How does an antibody grip a surface that offers so few side chains? Much of this site on cytochrome c from Aquaspirillaceae is a glycine-rich loop, bordered by nonpolar methionines, prolines and isoleucines and by charged lysines and an arginine. A binder has to suit bare backbone, grease and charge at once.

Target sequence: MKLRWMLSAATLLLLTQAQAADPKAVEAMMQKNGCFACHSVEQKIIGPSYRDVAKRYAGQPEMVAKLVTKVKNGGGGVWGNMGMPPHPTLKDDDIHAMIDWVLKH

Starting antibody Fv: VH: QITLKESGPTLVKPTQTLTLTCTFSGFSSSTSFVIDSWIRQPPGKALEWLASIFFIDPKVNNPSLKSRLTVTKDTSKNQVVLTMTNMDPVDTATYYCARSASPAGSDGSIVIWGQGTLVTVSS VL: DIQMTQSPSSLSTSVGDRVTITCRASQDIDNALAWYQQKPGKAPKLLIYAADKLQSGVASRFSGSGSGTDFTFTISSLQPEDVATYFCQQVEKYPYTFGQGTKLEIK

Predicted complex (target, then binder):
Amino acid sequence: MKLRWMLSAATLLLLTQAQAADPKAVEAMMQKNGCFACHSVEQKIIGPSYRDVAKRYAGQPEMVAKLVTKVKNGGGGVWGNMGMPPHPTLKDDDIHAMIDWVLKH
Amino acid sequence: QITLKESGPTLVKPTQTLTLTCTFSGFSSSTSFVIDSWIRQPPGKALEWLASIFFIDPKVNNPSLKSRLTVTKDTSKNQVVLTMTNMDPVDTATYYCARSASPAGSDGSIVIWGQGTLVTVSS
Amino acid sequence: DIQMTQSPSSLSTSVGDRVTITCRASQDIDNALAWYQQKPGKAPKLLIYAADKLQSGVASRFSGSGSGTDFTFTISSLQPEDVATYFCQQVEKYPYTFGQGTKLEIK
Repeated sequence: MKLRWMLSAATLLLLTQAQAADPKAVEAMMQKNGCFACHSVEQKIIGPSYRDVAKRYAGQPEMVAKLVTKVKNGGGGVWGNMGMPPHPTLKDDDIHAMIDWVLKH
Repeated sequence: QITLKESGPTLVKPTQTLTLTCTFSGFSSSTSFVIDSWIRQPPGKALEWLASIFFIDPKVNNPSLKSRLTVTKDTSKNQVVLTMTNMDPVDTATYYCARSASPAGSDGSIVIWGQGTLVTVSS
Repeated sequence: DIQMTQSPSSLSTSVGDRVTITCRASQDIDNALAWYQQKPGKAPKLLIYAADKLQSGVASRFSGSGSGTDFTFTISSLQPEDVATYFCQQVEKYPYTFGQGTKLEIK
């Protein structure tokens, strides 16, 4: 029965419709929301560099949900006593796309 | 050396609006990336965080006081201003301002507090 | 809001003694905890951030440990100038909240 291969092809097409946002669109969204005022890819400003964030959470896919919550609610702790402001109007899916972009560095 | 000084009235009546000013001195232009906060301490009680303002002007207020608090900054005067409406005797406290900054390439922060100013709310 | 509970509320001990103060958070705050020292009539001074990191310029006799909900602050050998009230503060979530304080005295 080759139905499994046909279903696998259709399932693969559904999986290849992953919600990965265009990196330039994610960067523009991050710029619009003020992320780069406190962060940069290579160097710490007020907040950690995105390279340092990616390094700290490398190999920890379970931390993505916690990072999404951290961006939404704001706060500090891990990187020092300085807090990030909350972003309550950002959609969780948009924050997730930003975190995916950050963690690829 | 960076120092902070709170100024404003020390006695206000119930229902009045309190305005406190924090003036910073001894800073350099390289400290433009800072977070400024207001914290109060009622006599004999725990410290209470009131609000923070970021250099890009996002603000975070304590939700229990949200409608009563306004924090603004004037970088040309090196000042951060707290406004708190509808004062009540339970708001009697020492009010502190504080500045936090993270040096580049460090995971530590520099935190400096003012000396505080006692505000008494009494009829 | 996250409640921070310190223990003990007061402590009287001798110069040279080891001092231990604990702080419990009502929910998981990871390592987002700071320890402050406040001397009478003075502003708080940050001693420890991120649960176990010593602030620049702070004496090495001060230390912190813990994560999640249970945290410990230690003075390895009490000095006369350490007479103060000590507070923990969580910085995981707004509003930031403080413990009620531990008043430390020398007998």

All structures and binding changes here come from computational prediction, and none is measured in the lab. Numbering is sequential along each chain. Each design is made from the best so far, called the reference, and compared with it.

What happens with heavy-chain S106→Y and light-chain Q89→Y and Y94→F together? S106 and Q89 only graze target K44 and N81, respectively. Y94 lies against target G74, G75 and P86 and hydrogen-bonds to the M84 backbone.

Result: The combination is predicted to be deleterious, and no reliable pose emerges. Losing the tyrosine hydroxyl may matter, but either new tyrosine could also be responsible.

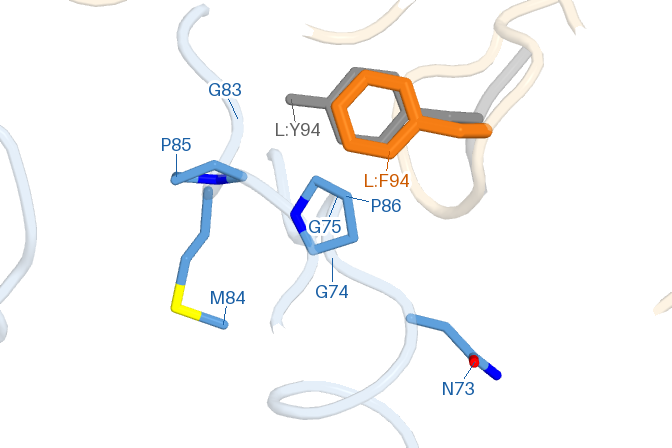
Light-chain Y94→F near target G74, M84 and P86, with the old side chain gray, the new one orange and the target blue. The close-ups each come from a single predicted structure, whose polar contacts are dashed; the description keeps to bonds found in a majority of the models.

How does heavy-chain F33→V fare, given that the ring rests on target I45 and I46?

Result: The prediction is neutral. Valine keeps only I46, and heavy-chain F55 loses its own contact with that residue. A full ring appears unnecessary here.

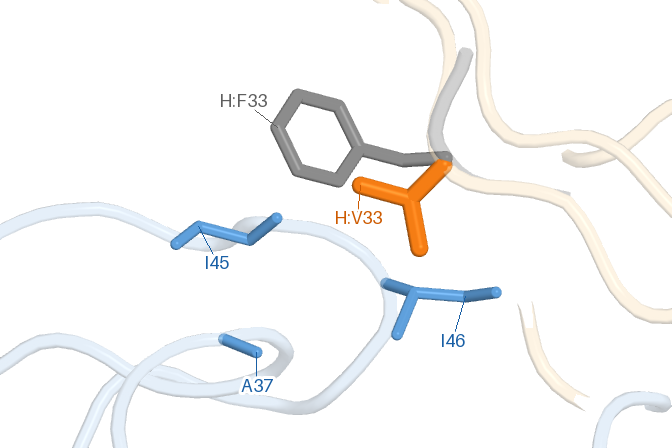
Heavy-chain F33→V beside target A37, I45 and I46.

What about heavy-chain F54→L with light-chain Q89→T? F54 covers target G83, M84 and P85, while Q89 just reaches target N81.

Result: This pair is predicted to be strongly deleterious, and the antibody cannot be placed with confidence. A flat ring may suit that stretch better than branched leucine, though the two edits cannot be separated.

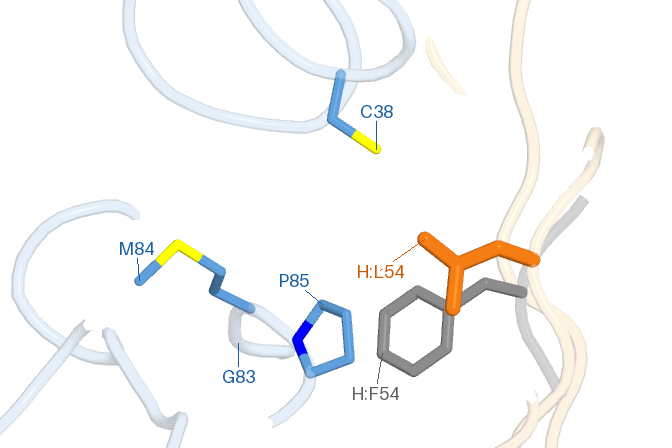
Heavy-chain F54→L beside target G83, M84 and P85.

What follows from heavy-chain F33→Y, S100→L and A101→I? F33 contacts target I45 and I46, S100 sits against target M82, and A101 brushes the same methionine.

Result: Together they are predicted to be neutral. Y33 keeps I46, L100 meets target N81 and M82, and I101 stays marginal. Heavy-chain I35 gains target G83, but heavy-chain F55 leaves target A37 and C38, and heavy-chain S109 leaves M82. Gains and losses may cancel.

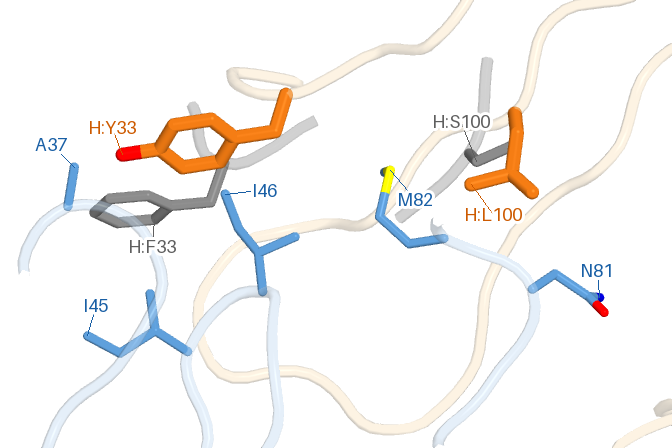
Heavy-chain F33→Y and S100→L with target I45, I46, N81 and M82.

Does heavy-chain G108→H make a difference, where glycine scarcely reaches target K44?

Result: A neutral effect is predicted. Histidine finds no lasting partner on the target, which suggests that this position is peripheral.

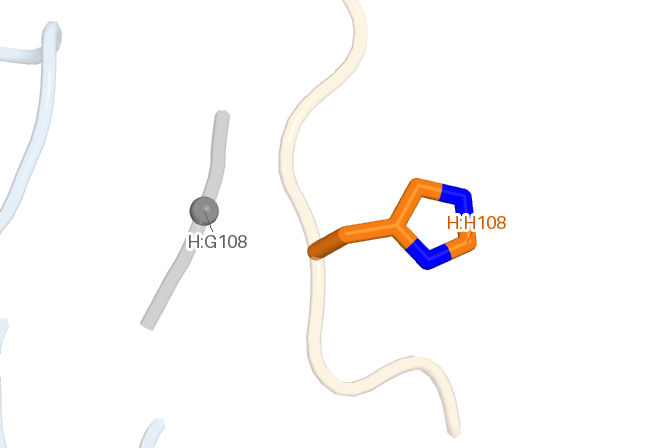
Heavy-chain G108→H, with the old binder laid onto the new pose and no target residue near enough to draw.

Light-chain A32 sits against target G77. What does A32→N do?

Result: The edit is predicted to be strongly deleterious, leaving no dependable pose. Glycine lets a partner come very close to its backbone, so a space that fits a methyl group probably cannot take an amide.

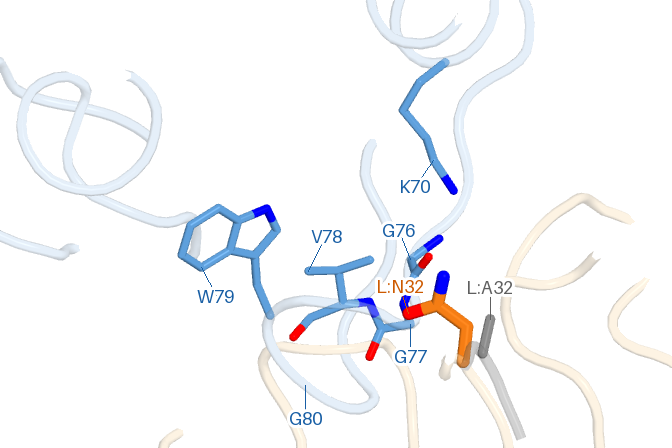
Light-chain A32→N laid onto the reference pose, near target G76, G77 and V78.

How about light-chain Y96→N, replacing a ring that skims target G75, G76 and G83?

Result: This one is predicted to be neutral, with N96 making no steady contact. Light-chain N31 gains a hydrogen bond to the target V78 backbone, while heavy-chain packing is gained in some places and lost in others. The ring seems dispensable.

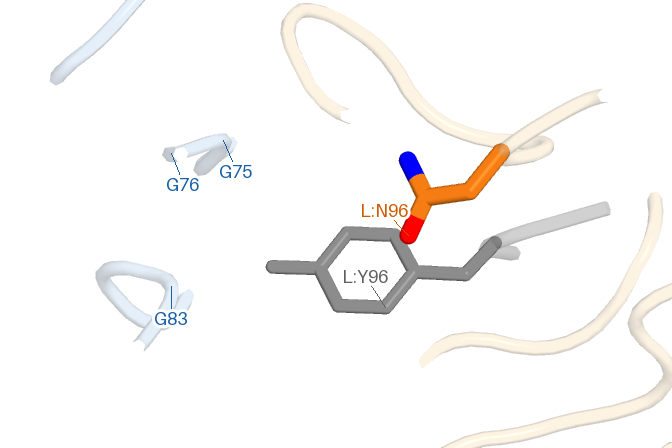
Light-chain Y96→N beside target G75, G76 and G83.

What if heavy-chain F54→N accompanies light-chain Y94→S? F54 lies along target G83, M84 and P85. Y94 touches target G74, G75 and P86 and hydrogen-bonds to the M84 backbone.

Result: The predicted effect is strongly deleterious, with no trustworthy pose. Small polar groups probably cannot cover the loop as two rings do, although each edit's share is unknown.

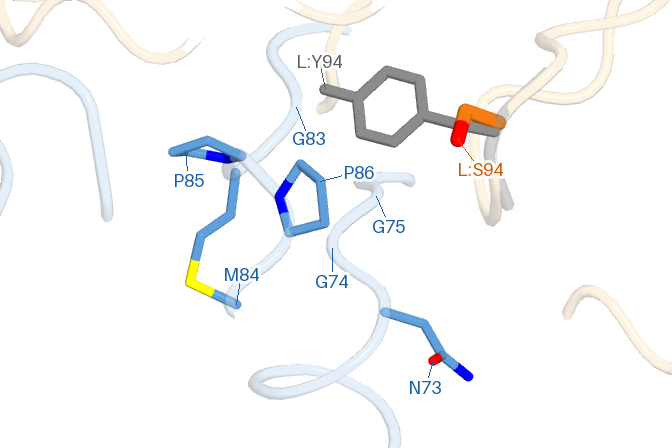
Light-chain Y94→S laid onto the reference pose, near target G74, G75, M84 and P86.

Heavy-chain F55 contacts target A37, C38 and I46, and heavy-chain V60 contacts target P86. Where do F55→W and V60→F lead?

Result: They are predicted to be strongly deleterious, and the complex has no clear pose. Both add bulk where contact already exists, so either may crowd the target.

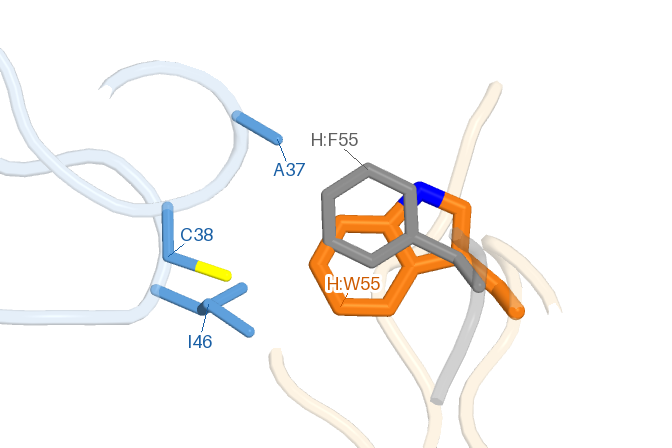
Heavy-chain F55→W beside target A37, C38 and I46.

Back at the alanine facing target G77, what does light-chain A32→R bring?

Result: Arginine is also predicted to be strongly deleterious, again without a reliable pose. A neutral amide and a long cation both fail, which points to limited room, perhaps with a cost for burying polar groups.

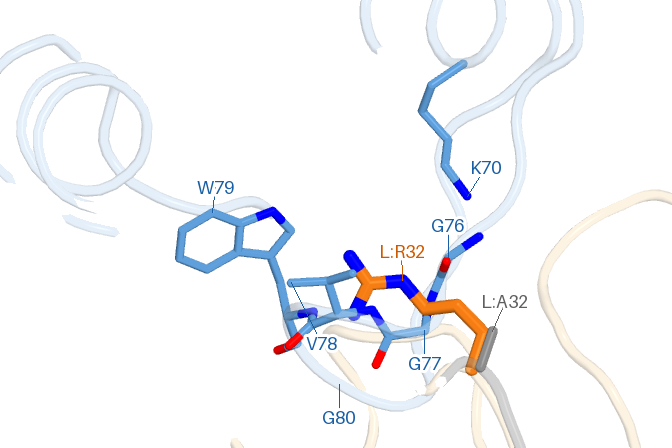
Light-chain A32→R laid onto the reference pose, near target K70, G77 and W79.

What comes of heavy-chain S102→A with light-chain E92→D? S102 lightly touches target K44, I45, I46 and M82. E92 forms a salt bridge and a backbone hydrogen bond with target K70.

Result: The pair is predicted to be beneficial, and this design replaces the starting antibody as the reference. D92 keeps both links to K70, and A102 only grazes I46. Light-chain D28 gains a salt bridge to target K66, light-chain Q55 a hydrogen bond to target N81, and heavy-chain I35 a contact with target G83, while heavy-chain F55 loses its packing. The smaller side chains may let the antibody settle differently, but neither can be credited alone.

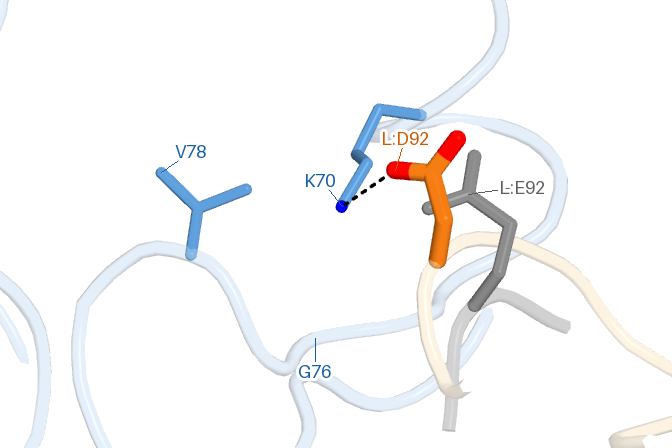
Light-chain E92→D with target K70, G76 and V78.

Light-chain D30 has a salt bridge to target R56, a hydrogen bond to target Y57 and a contact with target V78. What does the extra methylene of D30→E do?

Result: It is predicted to be beneficial, and E30 joins the reference. Glutamate retains those interactions and adds packing against target Y57 and M63. Its length probably supplies nonpolar contact while keeping the charge paired.

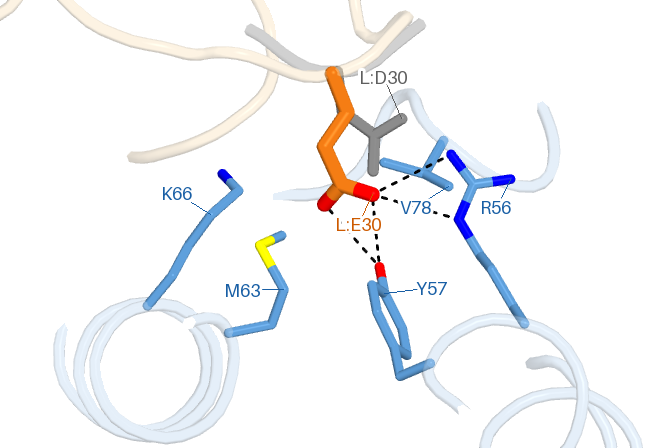
Light-chain D30→E among target R56, Y57, M63, K66 and V78.

How does heavy-chain I35→F play out, where isoleucine now lies against target M82 and G83?

Result: The change is predicted to be deleterious. F35 keeps only M82. Despite some new packing elsewhere, heavy-chain S109 loses M82, light-chain K93 loses target T69, and light-chain D92 loses a backbone hydrogen bond with target G76. The ring may shift the fit of both chains.

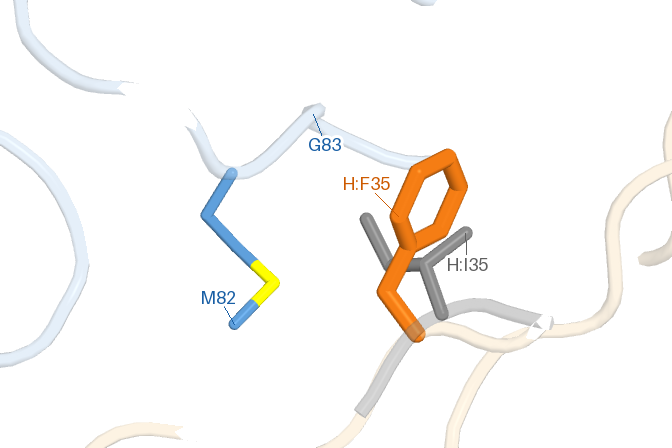
Heavy-chain I35→F beside target M82 and G83.

What is the effect of heavy-chain A101→E, at the fringe of target M82?

Result: It is predicted to be neutral. Glutamate remains just as marginal, so its charge probably stays in solvent.

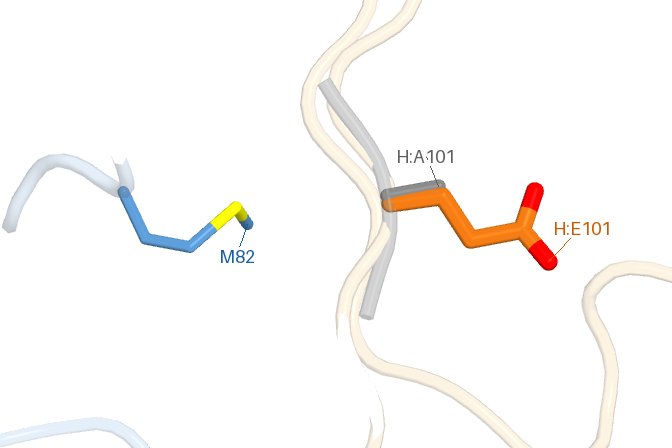
Heavy-chain A101→E near target M82.

What about heavy-chain S100→D with light-chain V91→A and K93→S? S100 now only brushes target N81 and M82, V91 hydrogen-bonds backbone to backbone with target G76, and K93 leans on target T69 and K70.

Result: The trio is predicted to be beneficial and is carried into the reference. D100 stays marginal, A91 keeps the backbone bond, and S93 just reaches target G74 and G75. Light-chain Q55 and Y96 lose contacts with target N81 and G75, respectively. Removing a positive charge beside target K70 may help, but no design isolates that edit.

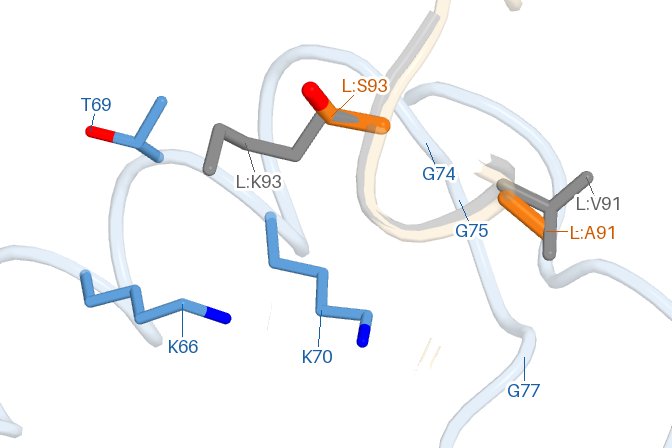
Light-chain K93→S and V91→A near target T69, K70, G74 and G75.

Heavy-chain F54 rests on target M84 and P85, while heavy-chain S109 hydrogen-bonds to target N81 and touches M82. How do F54→N and S109→T fare?

Result: A deleterious effect is predicted, so the reference stands. N54 keeps only P85, T109 touches N81 and M82 without the hydrogen bond, and heavy-chain F55 regains target C38. Either the lost ring packing or the lost bond could explain the cost.

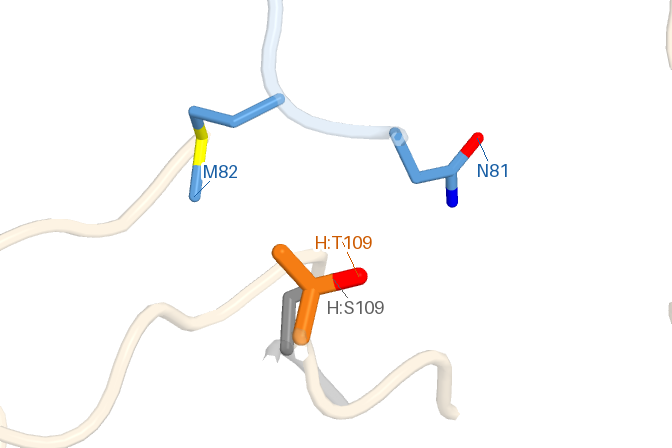
Heavy-chain S109→T beside target N81 and M82.

The best design carries heavy-chain S100→D and S102→A with light-chain D30→E, V91→A, E92→D and K93→S. Relative to the start, this set is predicted to be strongly beneficial, and its interface is modelled with confidence.

Final sequence: VH: QITLKESGPTLVKPTQTLTLTCTFSGFSSSTSFVIDSWIRQPPGKALEWLASIFFIDPKVNNPSLKSRLTVTKDTSKNQVVLTMTNMDPVDTATYYCARDAAPAGSDGSIVIWGQGTLVTVSS VL: DIQMTQSPSSLSTSVGDRVTITCRASQDIENALAWYQQKPGKAPKLLIYAADKLQSGVASRFSGSGSGTDFTFTISSLQPEDVATYFCQQADSYPYTFGQGTKLEIK

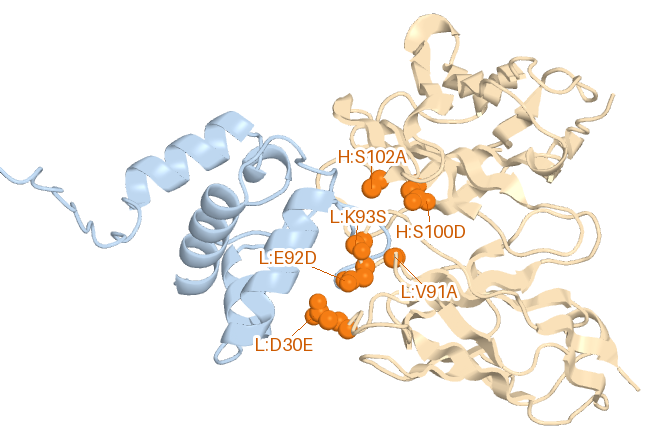
The whole final complex, with the target pale blue, the binder pale orange and side chains that differ from the start as orange spheres.

So what does this target want? The predictions favor acids facing its basic patch: light-chain E30 pairs with target R56 and K66 while packing against Y57 and M63, and light-chain D92 pairs with target K66 and K70. Along the glycine-rich loop they favor a close approach, with small light-chain A32 against target G77 and backbone hydrogen bonds from light-chain A91 and D92 to target G76 and from light-chain Y94 to target G74. Nonpolar heavy-chain I35, F54, P58 and V60 cover target M82 through P86, and heavy-chain S109 hydrogen-bonds to target N81.

The predictions argue most clearly against larger polar residues at light-chain 32 and phenylalanine at heavy-chain 35. With less certainty, because the edits come in groups, they discourage replacing heavy-chain F54 or light-chain Y94, enlarging heavy-chain F55 and V60 together, and keeping lysine at light-chain 93. Heavy-chain 33, 101 and 108 and light-chain 96 tolerate the substitutions tried, with no predicted gain.